# Mutations in a minibinder against a BlaI/MecI/CopY family regulator

The starting design is an 85-residue minibinder that sits against a bacterial transcriptional regulator of the BlaI/MecI/CopY family, using its second and third helices and the loop between them. All structures and binding outcomes described here come from computation, and none has been measured.

Target sequence: MSTTKSIKPTESELEILQVLWEKGTASVREVHEQLLKVKDAGYTTTLKLMQIMFEKGLVKRDDSIKTHIYQAAVSREKHKNICWVK

Starting binder sequence: SKSFKELIEERARELIRGRVPPSVEEKLYEVMVIMSGLPEEEMKEGIERHVKEMKKYSPETVERFREAMEELIEFKRRLAELMAQ

Co-folded model of the target and the binder:
């Protein structure tokens, strides 16, 4: 098993990871728009969660342009193989 | 010494404390801190997006939140300029 972050994602974090796995990269706005297709999601709630996910190492963030761009830190395949800890 | 983030968070508290009903003060402070982590253009967009979600708040509370956020943006810009010198 490769060296990865070991914190288990919550259900809401997994929903965001699934969006990022499908899109490759996305801004908070783009993630929020996708979540709105299937549930009532708040913009600032989505923003907060993605910031927390960055701090926890579940996502990477590109700060080099005027919009923060996120991607999942590990692939969908690696996620299935991770030994999670609390 | 205080970090850039700590100074921004302290200013956000100052800008909202006592200016909105006590029942929502902590929530709006948290929103301000969350938004302060964005680039300035995204902070401006975030204000408008969050305001649209504030349908249950009085117009006065919404306006005070908007004003607090606008002042926070200006403070963050000035602080970044000072720290870059």
């Amino acid at each position: 098993m490769s060296t990865t972050k070991s914190i288990k994602p919550t259900e809401s974090e997994l929903e965001i990871l699934q969006v990022l796995w499908e899109k490759g990269t996305a801004s908070v706005r783009e993630v929020h728009e996708q979540l709105l297709k299937v549930k009532d999601a708040g913009y600032t709630t989505t923003l907060k969660l993605m910031q927390i996910m960055f701090e926890k190492g579940l996502v990477k963030r590109d700060d080099s342009i005027k919009t923060h761009i996120y991607q999942a830190a590990v692939s969908r395949e690696k996620h299935k193989n991770i030994c999670w800890v609390k | 010494s205080k970090s850039f983030k700590e100074l921004i968070e302290e200013r956000a508290r100052e800008l909202i404390r006592g200016r909105v009903p006590p029942s929502v003060e902590e929530k709006l402070y948290e929103v301000m801190v969350i938004m302060s982590g964005l680039p300035e253009e995204e902070m401006k967009e975030g204000i408008e997006r969050h305001v649209k979600e504030m349908k249950k708040y009085s117009p006065e509370t919404v306006e005070r939140f908007r004003e607090a956020m606008e002042e926070l943006i200006e403070f963050k810009r000035r602080l970044a300029e000072l720290m870059a010198q």

The binder's helix 2 lies against the target helix bearing Thr44, Leu47, Lys48 and Gln51. The connecting loop and the start of helix 3 meet the target loop from Lys66 to His68, and the rest of helix 3 runs past target Arg29, Gly42, Tyr43 and Thr44. Each mutant is compared with the parent sequence, meaning the best design up to that point. All mutations are in the binder.

## 1. I34T

Binder Ile34, in helix 2, rests against target Thr44, Leu47 and Lys48, and its backbone hydrogen-bonds to Gln51. With threonine here, the binder is predicted to bind more tightly. The same contacts persist, so they do not explain the gain, though a smaller, more polar side chain may suit this partly polar surface. I34T enters the parent sequence.

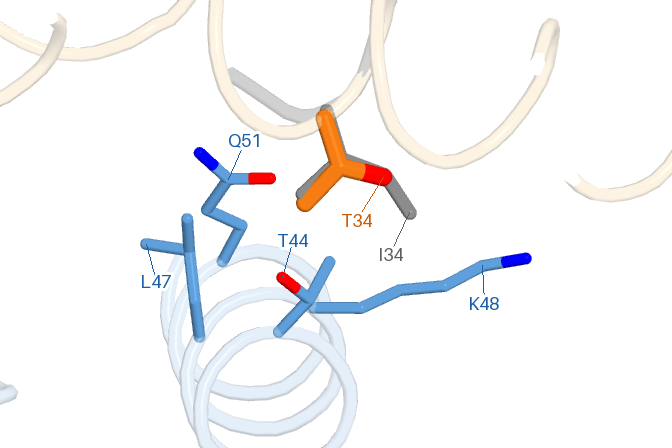
I34T beside target Thr44, Leu47, Lys48 and Gln51, with the old side chain in gray, the new one in orange and target residues in blue. Throughout, dashed lines are the polar contacts of just the one model drawn; some don't hold up in repeat predictions, and the text doesn't count them.

## 2. G46S

Gly46, in the binder's helix 3, only grazes target Tyr43. Serine is predicted to destabilize the complex severely, and the mutant has no reliable placement on the target. The helix may pass too close to Tyr43 to leave room for a side chain.

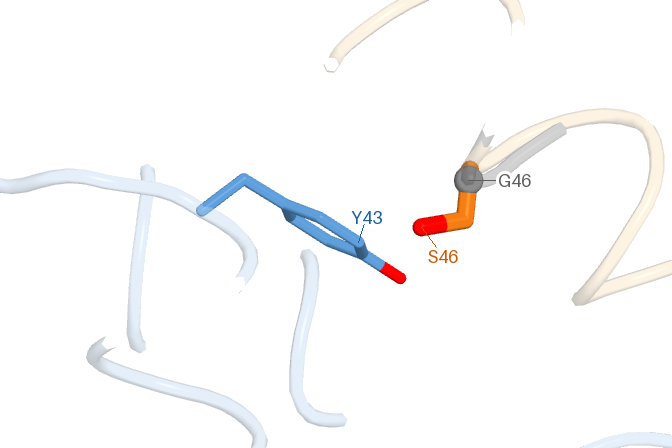
G46S, overlaid on the parent's pose, with target Tyr43.

## 3. V31L

Binder Val31, in helix 2, contacts target Thr44. The change to leucine is computed to be strongly unfavorable. No dependable binding mode emerges, perhaps because the longer side chain crowds Thr44.

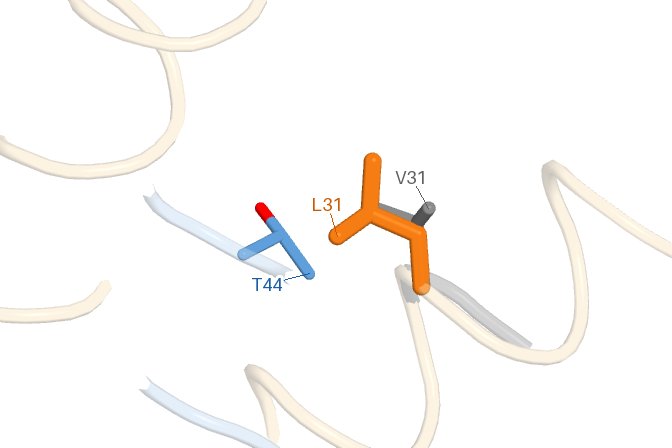
V31L, overlaid on the parent's pose, with target Thr44.

## 4. V31N/H50E

Both binder residues face target Thr44: Val31 touches it from helix 2, and His50 hydrogen-bonds to it from helix 3. Together the mutations are predicted to improve binding. Asn31 keeps the contact and Glu50 keeps the hydrogen bond. These polar groups may suit the threonine hydroxyl, but neither mutation can be credited alone. Both are carried forward.

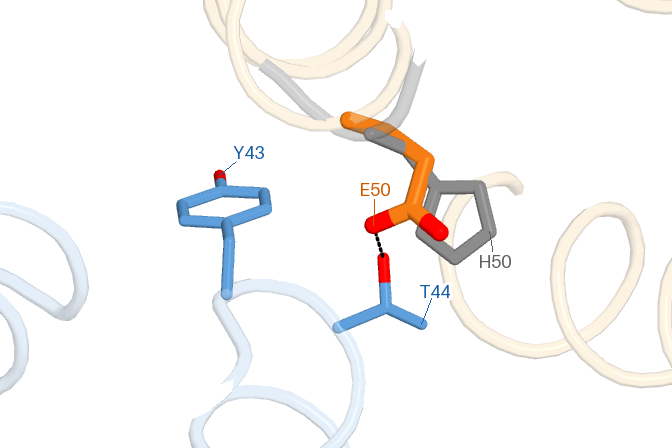
H50E with target Tyr43 and Thr44.

## 5. E41Y/E53Y

In the binder's helix 3, Glu41 brushes target Lys66, while Glu53 lies against Gly42 and Tyr43 and hydrogen-bonds to the Tyr43 backbone. The double mutant is predicted to bind far worse. Its position on the target is uncertain. A bulky ring at 53 probably cannot reproduce the glutamate's hydrogen bond, although Tyr41 may also contribute.

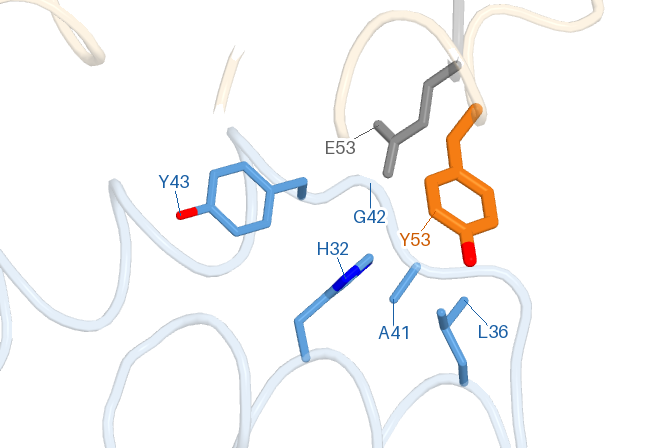
E53Y with target His32, Leu36, Ala41, Gly42 and Tyr43.

## 6. E42D

Binder Glu42, early in helix 3, touches target Thr67 and hydrogen-bonds to the backbone of His68. Shortening it to aspartate is predicted to impair binding greatly. Yet Asp42 keeps both interactions and adds a hydrogen bond to Thr67, so the contacts do not account for the loss. Reaching the same partners with a shorter side chain might strain the fit.

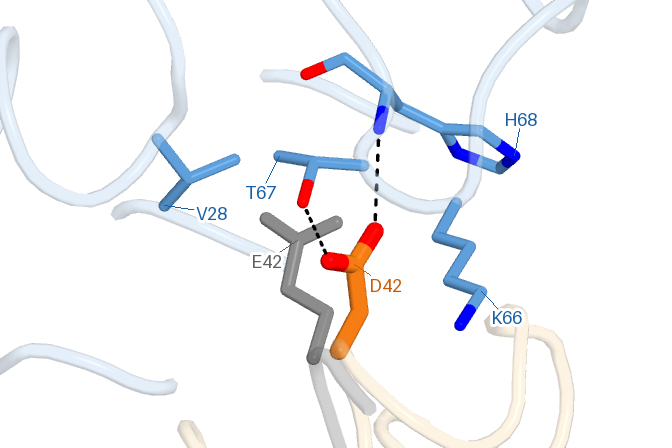
E42D with target Val28, Lys66, Thr67 and His68.

## 7. T34Q

Binder Thr34 sits against target Thr44, Leu47 and Lys48, with its backbone bonded to Gln51. The glutamine mutant is predicted to bind much more weakly and cannot be placed with confidence. Polarity alone therefore seems insufficient here, and a long, flexible side chain may fit less well than compact threonine.

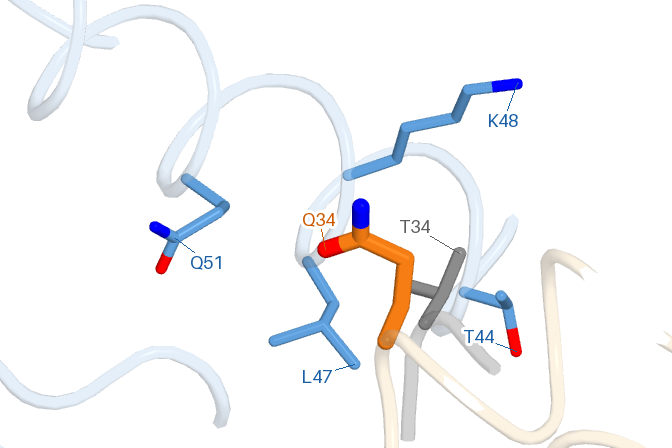
T34Q with target Thr44, Leu47, Lys48 and Gln51.

## 8. E45D/E53K

In helix 3, binder Glu45 forms a salt bridge with target Arg29, and Glu53 meets Gly42 and Tyr43, bonding to the latter's backbone. This pair of mutations is computed to be highly unfavorable, leaving no well-defined complex. Aspartate may fall short of Arg29, and lysine cannot accept a hydrogen bond from a backbone amide. Either could be responsible.

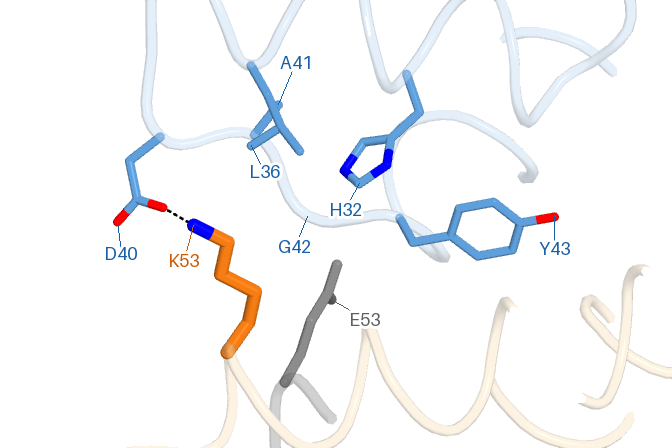
E53K with target His32, Leu36, Asp40, Ala41, Gly42 and Tyr43.

## 9. I47V

Binder Ile47, in helix 3, makes no consistent contact with the target. With valine, the design is predicted to bind worse. Val47 makes no lasting contact either, so the interface offers no explanation. The lost methyl group may help hold the binder's own helices together.

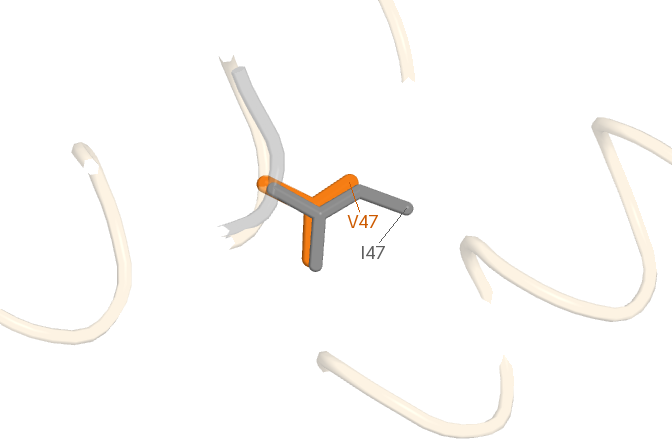
I47V, with no target residue near enough to be drawn.

## 10. L38Y

Leu38, in the binder's connecting loop, makes a hydrophobic contact with target Leu47. Tyrosine is predicted to destabilize the complex. Its ring reaches target Val28, Leu47, His68 and Tyr70, and it hydrogen-bonds to Tyr70 and the Leu47 backbone. However, binder Thr34 loses its backbone bond to target Gln51, suggesting that the ring gains its contacts by displacing helix 2.

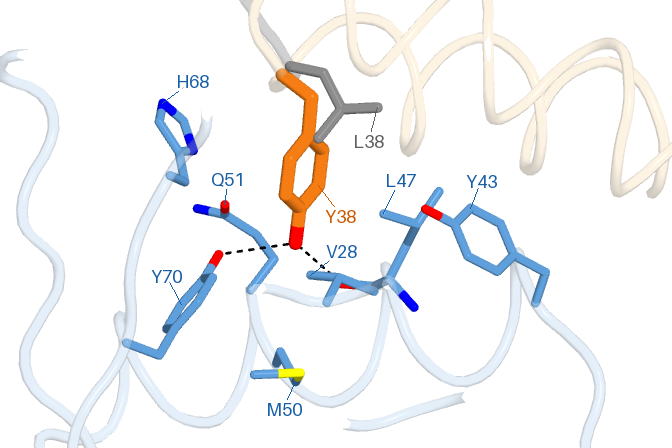
L38Y with target Val28, Tyr43, Leu47, Met50, Gln51, His68 and Tyr70.

## 11. P39S/R49L

Pro39, in the binder's loop, rests against target Lys66 and His68. Binder Arg49, in helix 3, touches target Tyr43 and Arg29, close to the latter's like charge, and forms a salt bridge with Glu33. The combination is predicted to impair binding severely. Ser39 trades the proline's packing for a hydrogen bond to the Lys66 backbone. Leu49 still touches Arg29 and Tyr43 but has neither charge interaction. This mutant alone cannot show which change is costly.

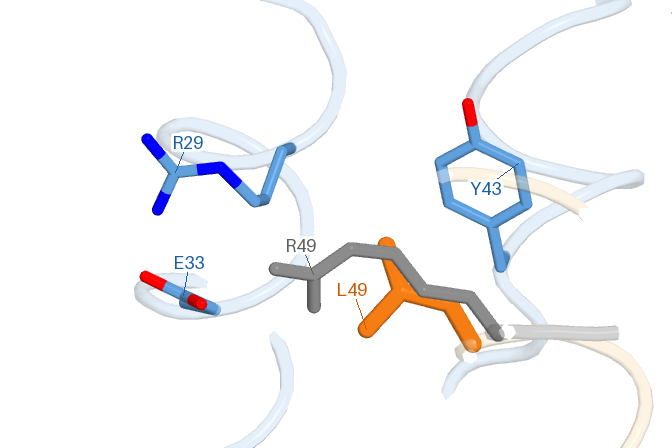
R49L with target Arg29, Glu33 and Tyr43.

## 12. T34L

Binder Thr34 contacts target Thr44, Leu47 and Lys48 and makes the backbone bond to Gln51. Leucine in its place is predicted to bind far more weakly. Leu34 touches the same residues but loses the Gln51 bond, while binder Glu50 gains packing against target Thr44. In this parent sequence, the larger side chain may shift the helices unfavorably.

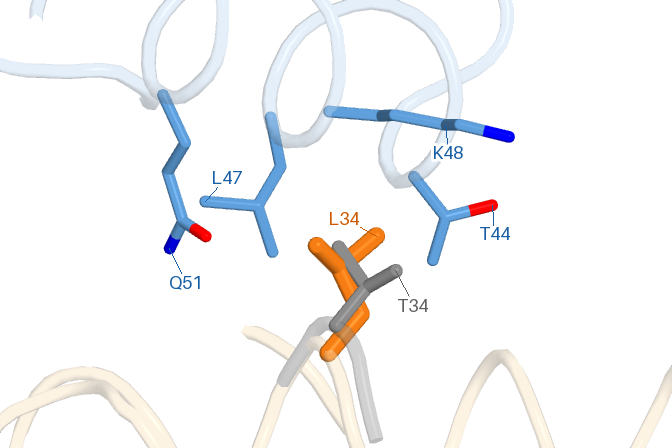
T34L with target Thr44, Leu47, Lys48 and Gln51.

## 13. E53D

Binder Glu53 lies along target Gly42 and Tyr43 and hydrogen-bonds to the Tyr43 backbone. Aspartate is computed to be very unfavorable, and no credible docked arrangement results. Since the charge is unchanged, reach is the likely issue: the shorter side chain may not get to the backbone.

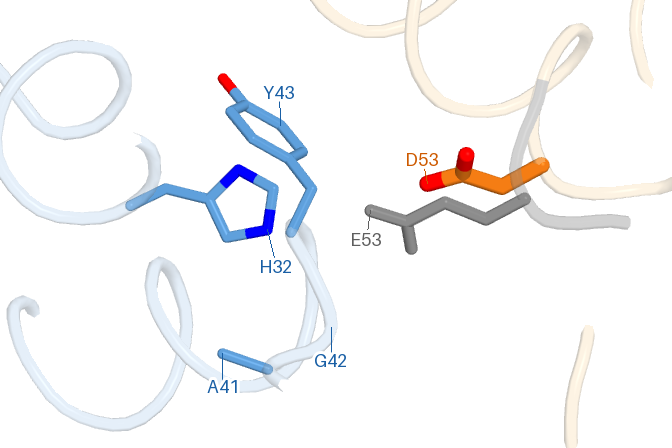
E53D with target His32, Ala41, Gly42 and Tyr43.

## 14. E42Q

Binder Glu42 contacts target Thr67 and bonds to the His68 backbone. The glutamine mutant is predicted to bind much worse, with no trustworthy pose. Glutamine keeps the length without the charge, whereas aspartate kept the charge without the length, so this site appears to need both.

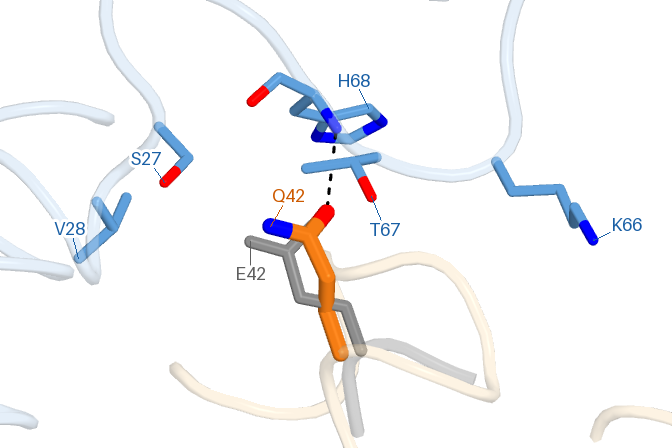
E42Q with target Ser27, Val28, Lys66, Thr67 and His68.

## 15. R49V

Binder Arg49 touches target Arg29 and Tyr43, pairing with Glu33 while holding its positive charge near that of Arg29. Valine is predicted to stabilize the complex greatly. Val49 contacts only Tyr43. Elsewhere, binder Pro39 gains target Thr67, and binder Glu53 gives up its packing against Gly42 and Tyr43. Relief from repulsion and crowding at Arg29 plausibly outweighs the lost salt bridge. Leucine also removed the charge, but it is larger and was accompanied by P39S. R49V joins the parent sequence.

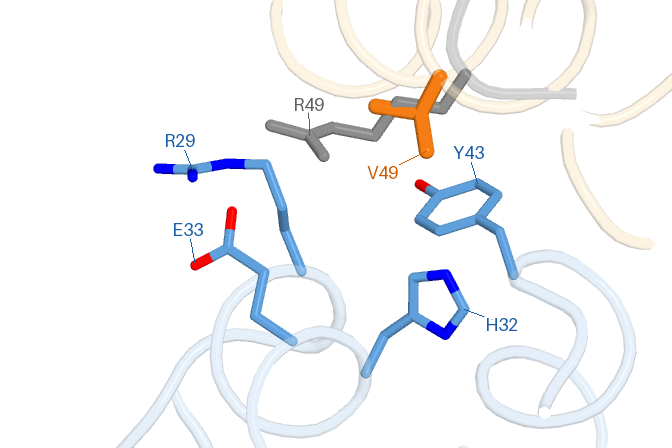
R49V with target Arg29, His32, Glu33 and Tyr43.

## 16. L38N/P39E

In the binder's loop, Leu38 touches target Leu47, and Pro39 lies against Lys66, Thr67 and His68. Replacing both is predicted to impair binding drastically. The mutant finds no convincing position on the target. Polar side chains probably forfeit the nonpolar packing, and losing proline may loosen the loop, but the effects cannot be separated.

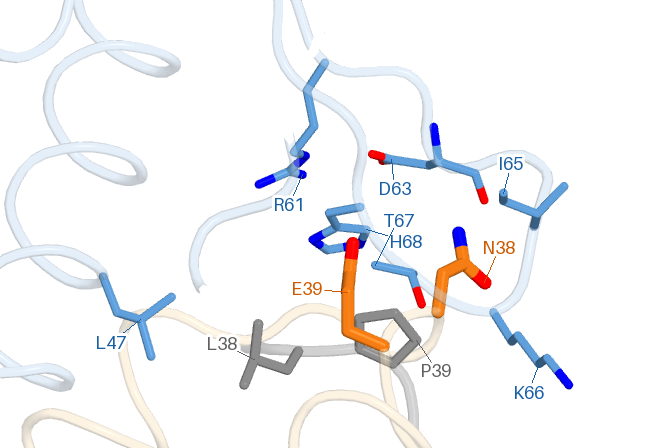
L38N/P39E, overlaid on the parent's pose, with target Leu47, Arg61, Asp63 and Ile65 through His68.

## 17. T34L

This mutation recurs in a parent sequence that now carries Val49. Binder Thr34 still meets target Thr44, Leu47 and Lys48 and bonds to Gln51. Predicted binding is essentially unchanged, and threonine is retained.

Leu34 keeps the packing and again loses the Gln51 bond. Binder Met35 and Glu50 gain packing against target Thr44, and Val49 against Arg29, while Glu50 loses its hydrogen bond to Thr44 and Pro39 loses Thr67. These changes may offset one another. The contrast with mutant 12 suggests that the cost of leucine depends on the rest of the interface.

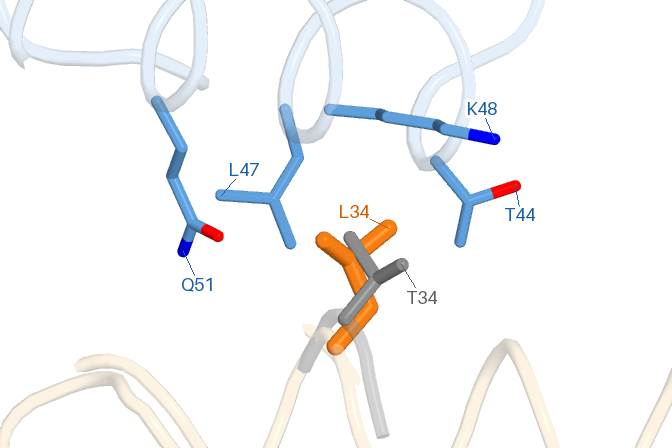
T34L in the Val49 background, with target Thr44, Leu47, Lys48 and Gln51.

## 18. P39S

Binder Pro39 nestles against target Lys66, Thr67 and His68. With serine alone, the design is predicted to bind far more weakly. Ser39 hydrogen-bonds to the Lys66 backbone, which apparently cannot replace the ring's packing and rigidity. P39S could therefore explain the result for mutant 11, although the effect of R49L alone remains unknown.

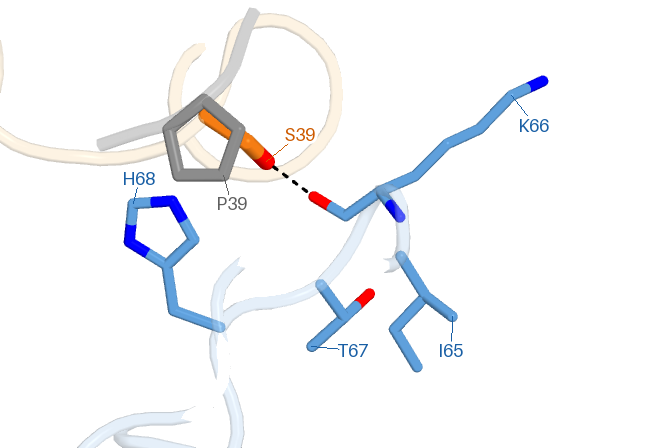
P39S with target Ile65, Lys66, Thr67 and His68.

## The best design and what the target favors

The best design is mutant 15, which carries V31N/I34T/R49V/H50E. It is predicted to bind far more tightly than the starting design, and its interface is modelled with confidence.

Final binder sequence: SKSFKELIEERARELIRGRVPPSVEEKLYENMVTMSGLPEEEMKEGIEVEVKEMKKYSPETVERFREAMEELIEFKRRLAELMAQ

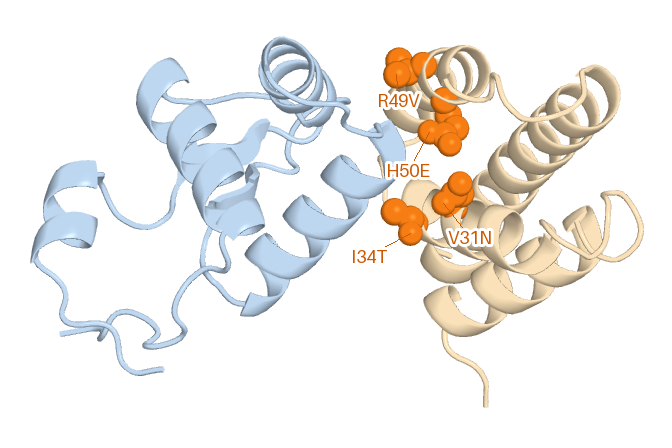
The whole final complex, with the target in pale blue, the binder in pale orange and side chains that differ from the start as orange spheres.

Along the target helix from Thr44 to Gln51, the predictions favor compact, polar binder side chains: Thr34 against Thr44, Leu47 and Lys48, and Asn31 together with Glu50 at Thr44. Leucine at 31 and glutamine at 34 are disfavored, and leucine at 34 is at best neutral. In the binder's loop, they favor nonpolar Leu38 against target Leu47 and Pro39 against Lys66 through His68, which Glu41 also touches at Lys66.

On helix 3, the predictions favor full-length glutamates at 42 and 53. These bond to the target backbone at His68 and Tyr43, respectively, and Glu53 also bonds to target His32 in the final design. Near target Tyr43, they favor glycine at 46 and a small hydrophobic valine at 49, which keeps positive charge away from target Arg29. Binder Ile47 is preferred to valine despite lacking a stable target contact.

The changes to avoid are shortening either of those glutamates, neutralizing Glu42, removing Pro39 and adding bulk at 31, 38 or 46. New hydrogen bonds from Tyr38, Ser39 and Asp42 all accompany weaker predicted binding, so an added contact is not in itself a reason to keep a mutation.